# Mutating a nanobody against serine acetyltransferase

Our target was a bacterial serine acetyltransferase.

Target sequence: MMIHPYNITITPYATLGKNVNILKGATIGISNGKRAGAPTIGNSVYIGINSTIIGGINIGDDVMIAPNTFVNCDIPSHSVVIGNPCKIVSKDNATKQYIYYKV

Starting nanobody, numbered sequentially along the chain: DVQLQESGGGSVQAGGSLTLSCTASGLIHNFIYFGWYRQAPGKERELIATILPKDIPYYKDSVQGRFIITRDNTGDNTKSTVTLQMNRLKPEDTAVYYCNTISLRTAKQTWGQGTRVTVSS

Modelled complex:
């Protein structure tokens, strides 16, 4: 589910779970090189403004991707991801306060 | 809306230290991402340090180990102060430094006015 869809680019080959919040300027794309393919993204994932997620990688559940973050590697469930190159910080309930759920 | 006040810029010789401060008011601090950017003459503005809620910091490699970002949310849920302690300054650190906030809930972005840092050899 997308929130603020302006300037969002998502490859049709990506797989997204439930309650994925994608903020403006975000890109979910394929890679043809290392980690070829498109992302698989789990449930309850926050994708911050201007962040990039590329390649045949797996992103787990309960993952908060901070603004301006570049992701090209697997991300475990219960993580906060920040920066370029990105840093992964283990965090229970990483998305609890940031995800909008629509009924 | 968020109001930003930056301070702490100035001139210093190479090897010196400066502390920049950014105070954001009119916000709930648990939802705000802070970033420090800088723009050297003739260069693009670049992100150098950020801090998320729960005080998770990030540093660009060029400042890692020299710069320290901290957040102080003391006593008031409507106000946050973020500092950037800049140590072992080099002439290459000469730039205008900008504080930036992004609401993690609304994606609203606010920029400070900039504070000038000059590092002379």
């Amino acid at each position: 589910m997308m929130i603020h869809p302006y300037n969002i680019t998502i490859t049709p080959y990506a797989t997204l779970g439930k309650n994925v919040n994608i903020l403006k300027g975000a890109t979910i794309g394929i890679s043809n090189g290392k980690r070829a393919g498109a992302p698989t993204i789990g449930n309850s994932v926050y994708i911050g403004i201007n962040s990039t997620i590329i390649g045949g990688i797996n992103i787990g559940d309960d993952v908060m991707i901070a603004p301006n973050t570049f992701v090209n590697c697997d991300i475990p469930s219960h993580s906060v991801v920040i920066g370029n190159p990105c840093k992964i910080v283990s965090k229970d309930n990483a998305t609890k306060q940031y995800i909008y759920y629509k009924v | 809306d968020v109001q930003l006040q930056e301070s702490g810029g100035g001139s210093v010789q190479a090897g010196g230290s400066l502390t920049l401060s950014c105070t954001a008011s009119g916000l709930i601090h648990n939802f705000i991402y802070f970033g420090w950017y800088r723009q050297a003459p003739g260069k693009e503005r670049e992100l150098i340090a950020t801090i998320l809620p729960k005080d998770i910091p990030y540093y660009k490699d060029s400042v890692q180990g020299r710069f320290i970002i901290t957040r102080d949310n003391t006593g008031d849920n409507t106000k946050s102060t973020v500092t950037l302690q800049m140590n072992r300054l080099k002439p290459e650190d000469t730039a205008v430094y900008y504080c930036n906030t992004i609401s993690l809930r609304t994606a609203k972005q606010t920029w400070g006015q900039g504070t000038r840092v000059t590092v002379s050899s």

Every structure here, and every verdict on whether binding rose, fell or held, came from computation rather than measurement.

## Tyr58Asn/Leu104Phe/Arg105Asp

Swapped into the starting nanobody, our first baseline, Tyr58Asn/Leu104Phe/Arg105Asp severely impaired predicted binding. In CDR2, Tyr58 had rested on target Ile82 and Gly83 and hydrogen-bonded to the Asn84 backbone. In CDR3, Leu104 had nestled against target Met64, Pro67 and Tyr98, while Arg105 grazed Gln97. The variant could not be placed reliably, so we could not single out a cause.

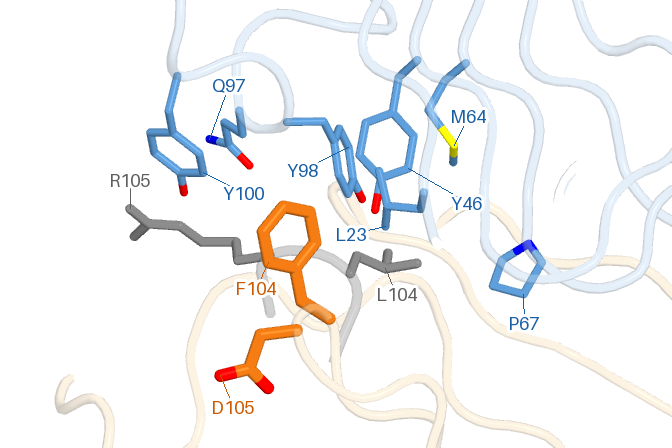
Leu104Phe and Arg105Asp near target Met64, Pro67, Gln97 and Tyr98, with old side chains gray, new ones orange and target residues blue. Dashes in these pictures mark polar contacts in a single prediction; the description keeps to bonds found in a majority of the models.

## Tyr58Arg/Leu104Arg

What Tyr58Arg/Leu104Arg did to predicted binding was reduce it sharply, and again no trustworthy complex emerged. Both positions had faced largely nonpolar target surface, where burying a charge would probably be costly.

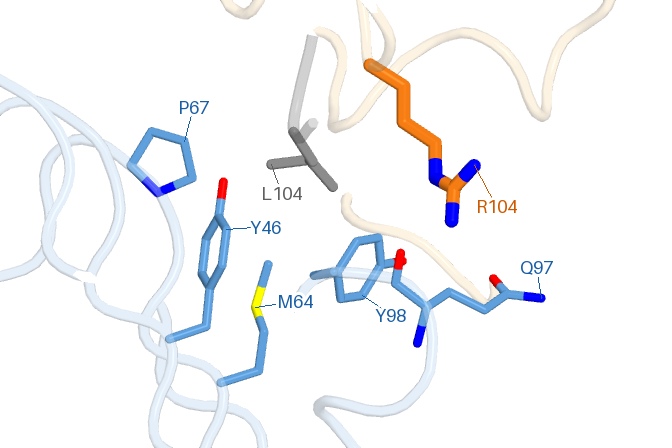
Leu104Arg, overlaid on the earlier design's pose, near target Tyr46, Met64, Pro67 and Tyr98.

## Tyr58Ala/Leu104Met/Ala107Ser

With Tyr58Ala/Leu104Met/Ala107Ser, the modelled interaction gained strength, and this became the baseline. Ala58 kept only target Ile82, so the tyrosine was dispensable here. Met104 preserved leucine's contacts, including a backbone hydrogen bond to target Tyr46, and also leaned against that residue, perhaps through its greater flexibility. Ser107 settled onto target Ile49. Elsewhere, binder Tyr33 gained a hydrogen bond to the target's Pro67 backbone, and the binder's Pro57 backbone gained one to target Lys87.

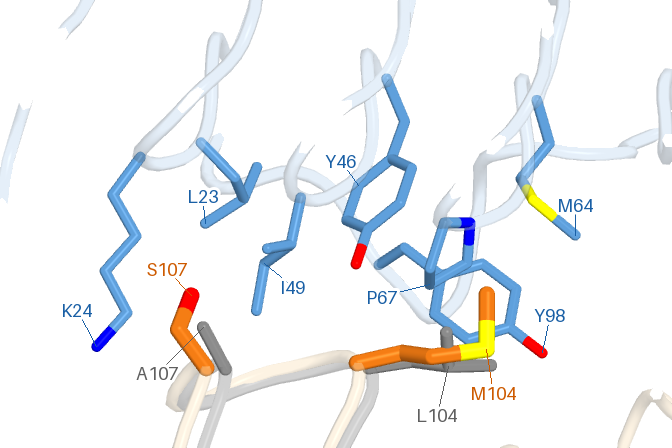
Leu104Met and Ala107Ser with target Tyr46, Ile49, Met64, Pro67 and Tyr98.

## Phe31Gly/Ser103Asn/Gln109Glu

With Phe31Gly/Ser103Asn/Gln109Glu, binding would probably be improved, so we carried all three forward. Glycine gave up the CDR1 ring's contact with the target helix at Gln97 and Tyr98, while binder Arg105 gained a hydrogen bond to the Gln97 backbone. Perhaps removing the ring made room. Asn103 made no lasting contact, and Glu109 only brushed target Lys24 and Ile49.

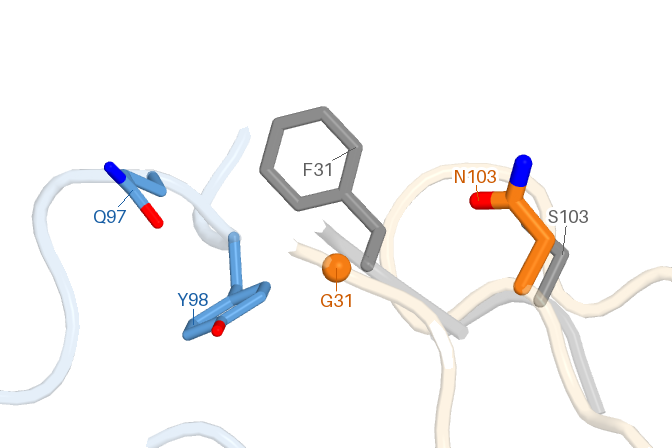
Phe31Gly and Ser103Asn, shown with target Gln97 and Tyr98.

## Leu52Ile/Pro57Lys

Introduced into CDR2, Leu52Ile/Pro57Lys improved predicted binding and gave us a new baseline. Ile52 retained target Ala66 and Ile82 but let go of Met64, Lys57 kept the backbone bond to target Lys87, and binder Thr50 now reached Ile82. These modest shifts did not clearly explain the gain.

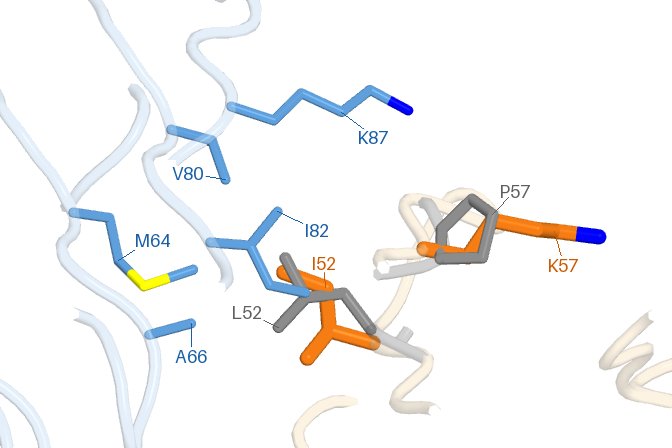
Leu52Ile and Pro57Lys with target Met64, Ala66, Ile82 and Lys87.

## Arg105Tyr/Ser107Ile/Glu109Gly

Arg105Tyr/Ser107Ile/Glu109Gly was predicted to leave the nanobody far less able to bind. Tyr105 lay against target Gln97 and Tyr98 but lacked arginine's hydrogen bond. Ile107 added target Leu23 to Ile49, and Gly109 fell out of contact. Extra nonpolar contact apparently could not make up for what was lost.

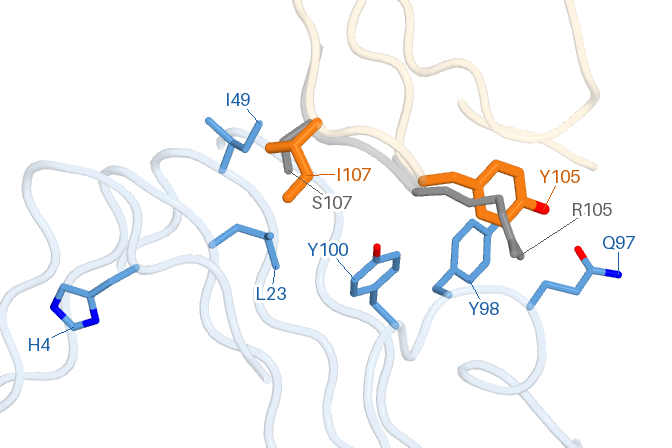
Ser107Ile and Arg105Tyr with target Leu23, Ile49, Gln97 and Tyr98.

## Ile52Phe/Arg105Asn/Ser107Asn

Swapped into the baseline, Ile52Phe/Arg105Asn/Ser107Asn badly impaired predicted binding and left the docking uncertain. Phenylalanine may have crowded target Ala66 and Ile82, or the shorter Asn105 may have missed target Gln97. Asn107 also brought an amide to where serine had met target Ile49.

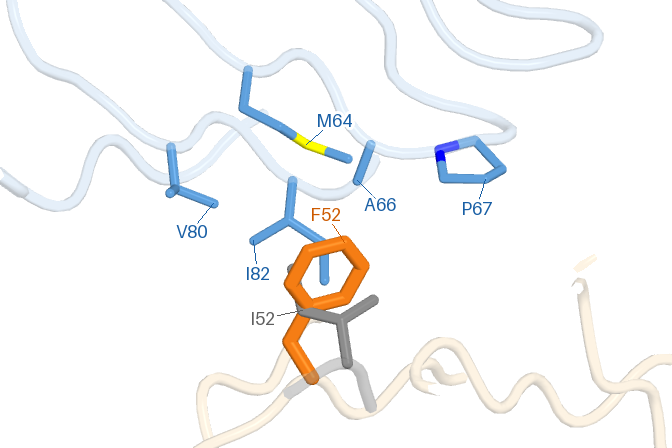
Ile52Phe beside target Met64, Ala66, Val80 and Ile82.

## Tyr33Asp/Met104Phe/Glu109Gln

The predicted effect of Tyr33Asp/Met104Phe/Glu109Gln was a large drop in binding, with no dependable structure. Tyr33, in CDR1, had been covering target Pro67 and hydrogen-bonding to Asn68, and a short, charged aspartate seemed a poor substitute. Phenylalanine at binder position 104 had now appeared in two heavy losses, though never alone.

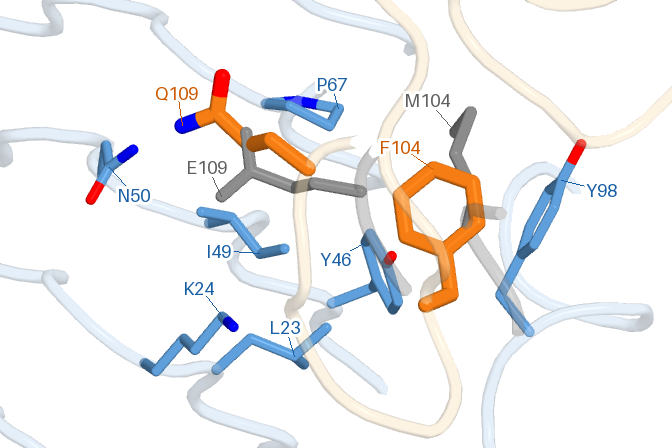
Met104Phe and Glu109Gln, superimposed on the earlier design's pose, with target Lys24, Tyr46, Ile49, Pro67 and Tyr98.

## Ile56Tyr/Ser107Val

With Ile56Tyr/Ser107Val, the modelled interaction lost strength against the baseline. Tyr56 touched the same target strand residues as isoleucine, Val80 and Val89, so its bulk bought no new partner. Val107 traded target Ile49 for Leu23. Either change could have been responsible.

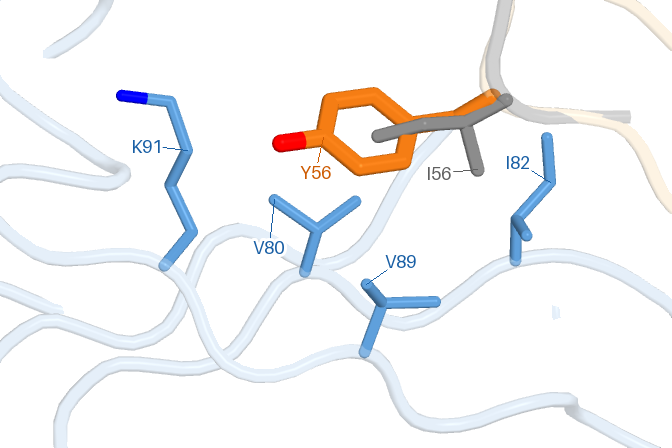
Ile56Tyr with target Val80, Ile82, Val89 and Lys91.

## Tyr33His/Ile102Leu

With Tyr33His/Ile102Leu, binding would probably be severely compromised, and no convincing arrangement was found. Ile102, in CDR3, had spanned target Ile49 and Pro67, and Tyr33 shared that proline. Conservative as they looked, these mutations may together have disturbed the fit around it.

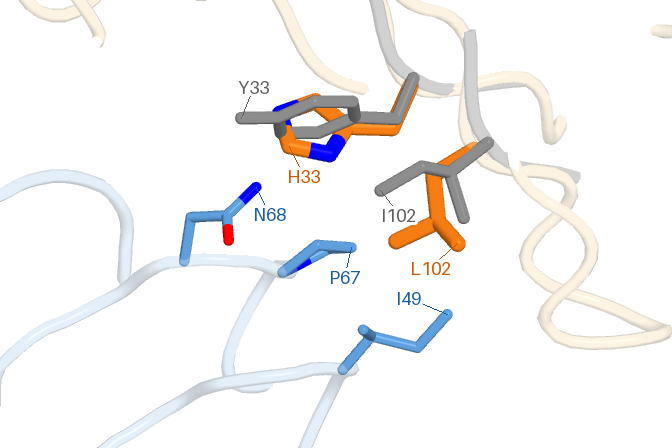
Tyr33His and Ile102Leu, laid over the earlier design's pose, with target Ile49, Pro67 and Asn68.

## Tyr33Phe/Pro53Ile/Arg105Tyr

When introduced, Tyr33Phe/Pro53Ile/Arg105Tyr impaired predicted binding. Phe33 stayed on target Pro67 but had no hydroxyl for Asn68, and Tyr105 exchanged the bond to target Gln97 for contact with Tyr98. Ile53 reached target Met64 and Lys91, and binder Ile52 regained Met64. Once more, added packing did not seem to offset the losses.

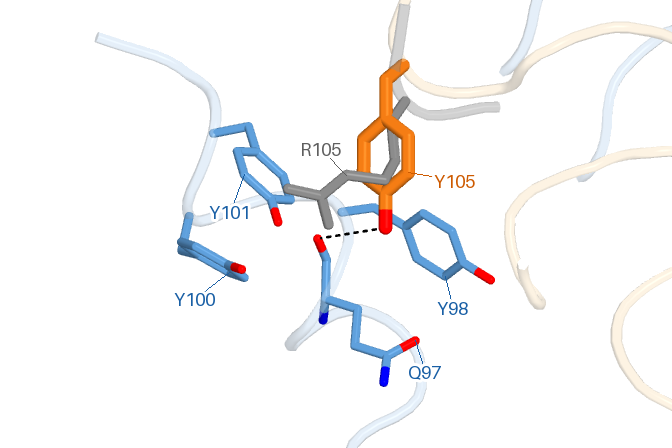
Arg105Tyr near target Gln97, Tyr98, Tyr100 and Tyr101.

## Gly31Pro/Tyr33Pro/Pro53Ile

Gly31Pro/Tyr33Pro/Pro53Ile was expected to leave the nanobody much less able to bind. Pro31 skimmed the target helix, Pro33 kept target Pro67 without bonding to Asn68, and Ile53 found no stable partner. Binder Ile52 also lost target Ala66, and Lys57 lost its bond to target Lys87. Prolines restrict the backbone, so a distorted CDR1 may have displaced CDR2.

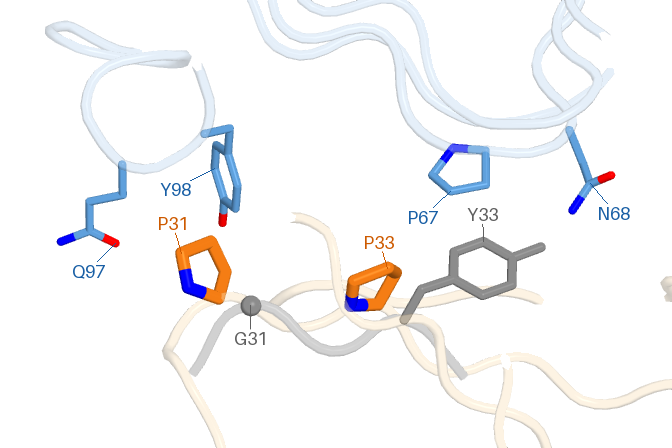
Tyr33Pro and Gly31Pro with target Pro67, Asn68, Gln97 and Tyr98.

## Asn30Ser/Lys54Asp

Swapped into the baseline, Asn30Ser/Lys54Asp boosted predicted binding, and we kept both. Lys54, in CDR2, had sat against target Lys91, positive beside positive, whereas Asp54 formed a salt bridge with it. That was the likeliest explanation, although Ser30 changed too and now lightly touched target Gln97. The gain came despite binder Thr50 losing target Ile82 and Met104 losing target Met64.

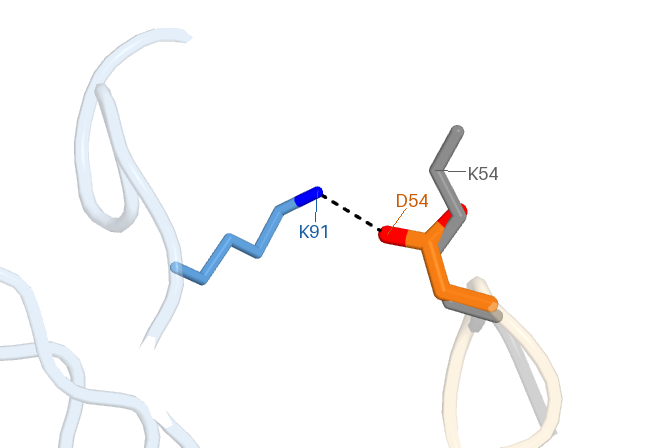
Lys54Asp beside target Lys91.

## Ile28Ser/Tyr33Gln

What Ile28Ser/Tyr33Gln did to predicted binding was essentially nothing, so the baseline stood. Binder position 28 made no consistent contact either way. Gln33 lay against target Pro67 without bonding to Asn68, and binder Met104 recovered target Met64. Neither tyrosine's ring nor its hydrogen bond appeared essential.

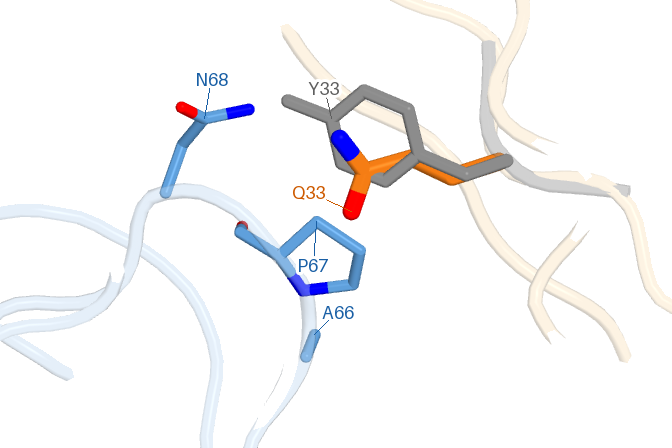
Tyr33Gln with target Ala66, Pro67 and Asn68.

## Ile56Leu/Ala58Gly

The modelled interaction weakened with Ile56Leu/Ala58Gly. Leu56 still met target Val80 and Val89, but Gly58, lacking alanine's methyl group, scarcely reached target Ile82. That loss, or a looser backbone, may have outweighed binder Met104's renewed contact with target Tyr46 and Met64.

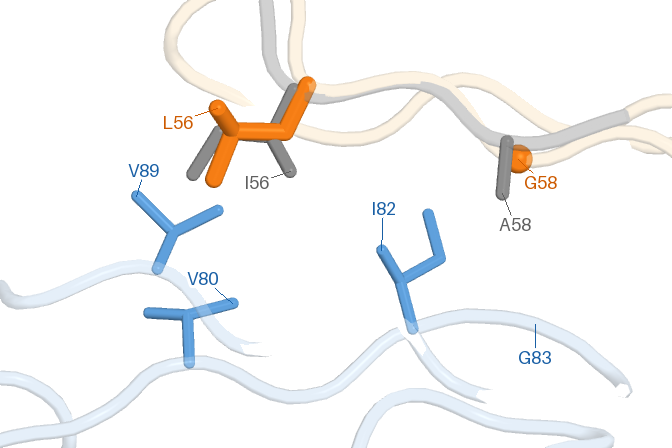
Ile56Leu and Ala58Gly with target Val80, Ile82, Gly83 and Val89.

## Tyr33Gln/Lys108Glu

With Tyr33Gln/Lys108Glu, binding would probably be untouched, and we kept the baseline. Gln33 again held target Pro67 and gave up the Asn68 bond. The charge reversal in CDR3 had no regular target partner, which plausibly explained its lack of effect.

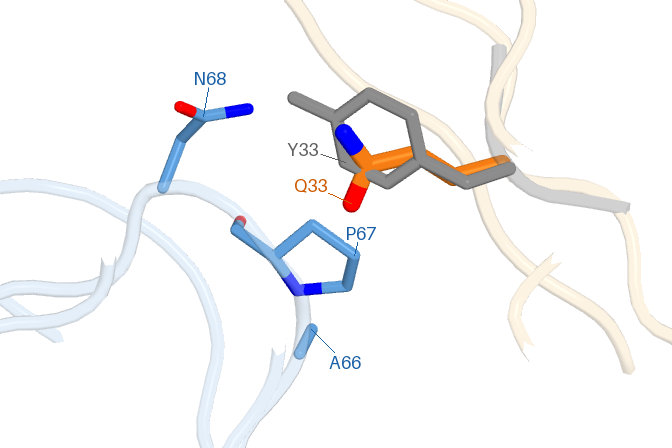
Tyr33Gln alongside target Ala66, Pro67 and Asn68.

## Tyr33Gln/Thr106Ser

When introduced, Tyr33Gln/Thr106Ser had no appreciable effect on predicted binding and was not retained. Gln33 behaved as before, CDR3 position 106 stayed clear of the target, and binder Thr50 regained target Ile82. Glutamine's methylene groups seemed to cover target Pro67 well enough.

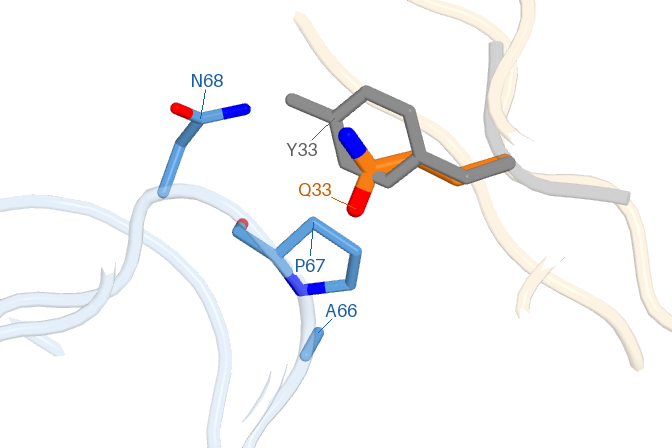
Tyr33Gln near target Ala66, Pro67 and Asn68.

## Ile32Tyr/Lys108Glu

Ile32Tyr/Lys108Glu was predicted to leave the nanobody about as able to bind as the baseline, which stayed in place. Neither binder position engaged the target consistently, before or after, so a new ring and a reversed charge presumably had little to act on.

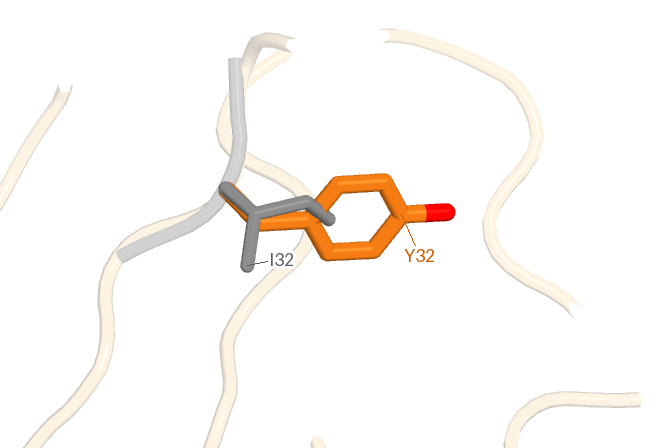
Ile32Tyr, with no target residue near enough to be drawn.

## What the predictions favored

Our best design emerged from the Asn30Ser/Lys54Asp trial and also carried Phe31Gly, Leu52Ile, Pro57Lys, Tyr58Ala, Ser103Asn, Leu104Met, Ala107Ser and Gln109Glu. Its predicted binding was far better than the starting nanobody's, and its interface was modelled with confidence.

Final sequence: DVQLQESGGGSVQAGGSLTLSCTASGLIHSGIYFGWYRQAPGKERELIATIIPDDIKAYKDSVQGRFIITRDNTGDNTKSTVTLQMNRLKPEDTAVYYCNTINMRTSKETWGQGTRVTVSS

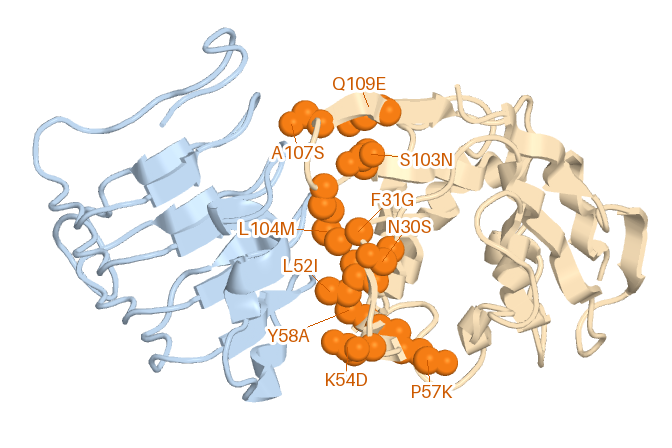
The whole final complex, with the target pale blue, the binder pale orange and side chains that differ from the start as orange spheres.

So what did this target want? Along its strands, the predictions favored compact nonpolar side chains from CDR2: Ile52 and Ala58 on target Ile82, and Ile56 on target Val80 and Val89. Beside these, they favored an acid at binder position 54 facing target Lys91, and a backbone hydrogen bond from position 57 to target Lys87.

Around target Pro67, they favored Ile102, which also reached target Ile49, and flexible Met104, which touched target Tyr98 and bonded through its backbone to Tyr46. Small Ser107 suited the Ile49 edge. Binder position 33 accepted tyrosine or glutamine against the proline, while framework Tyr37 and Leu47 engaged target Asn68.

The things to avoid were less certain, because mutations always came in groups. The predictions leaned against a positive charge facing target Lys91 and, in the binder, against aromatics at 52 and 56, phenylalanine or arginine at 104, larger residues at 107, glycine at 58, prolines in CDR1 and replacing Arg105. More contact alone did not ensure stronger predicted binding.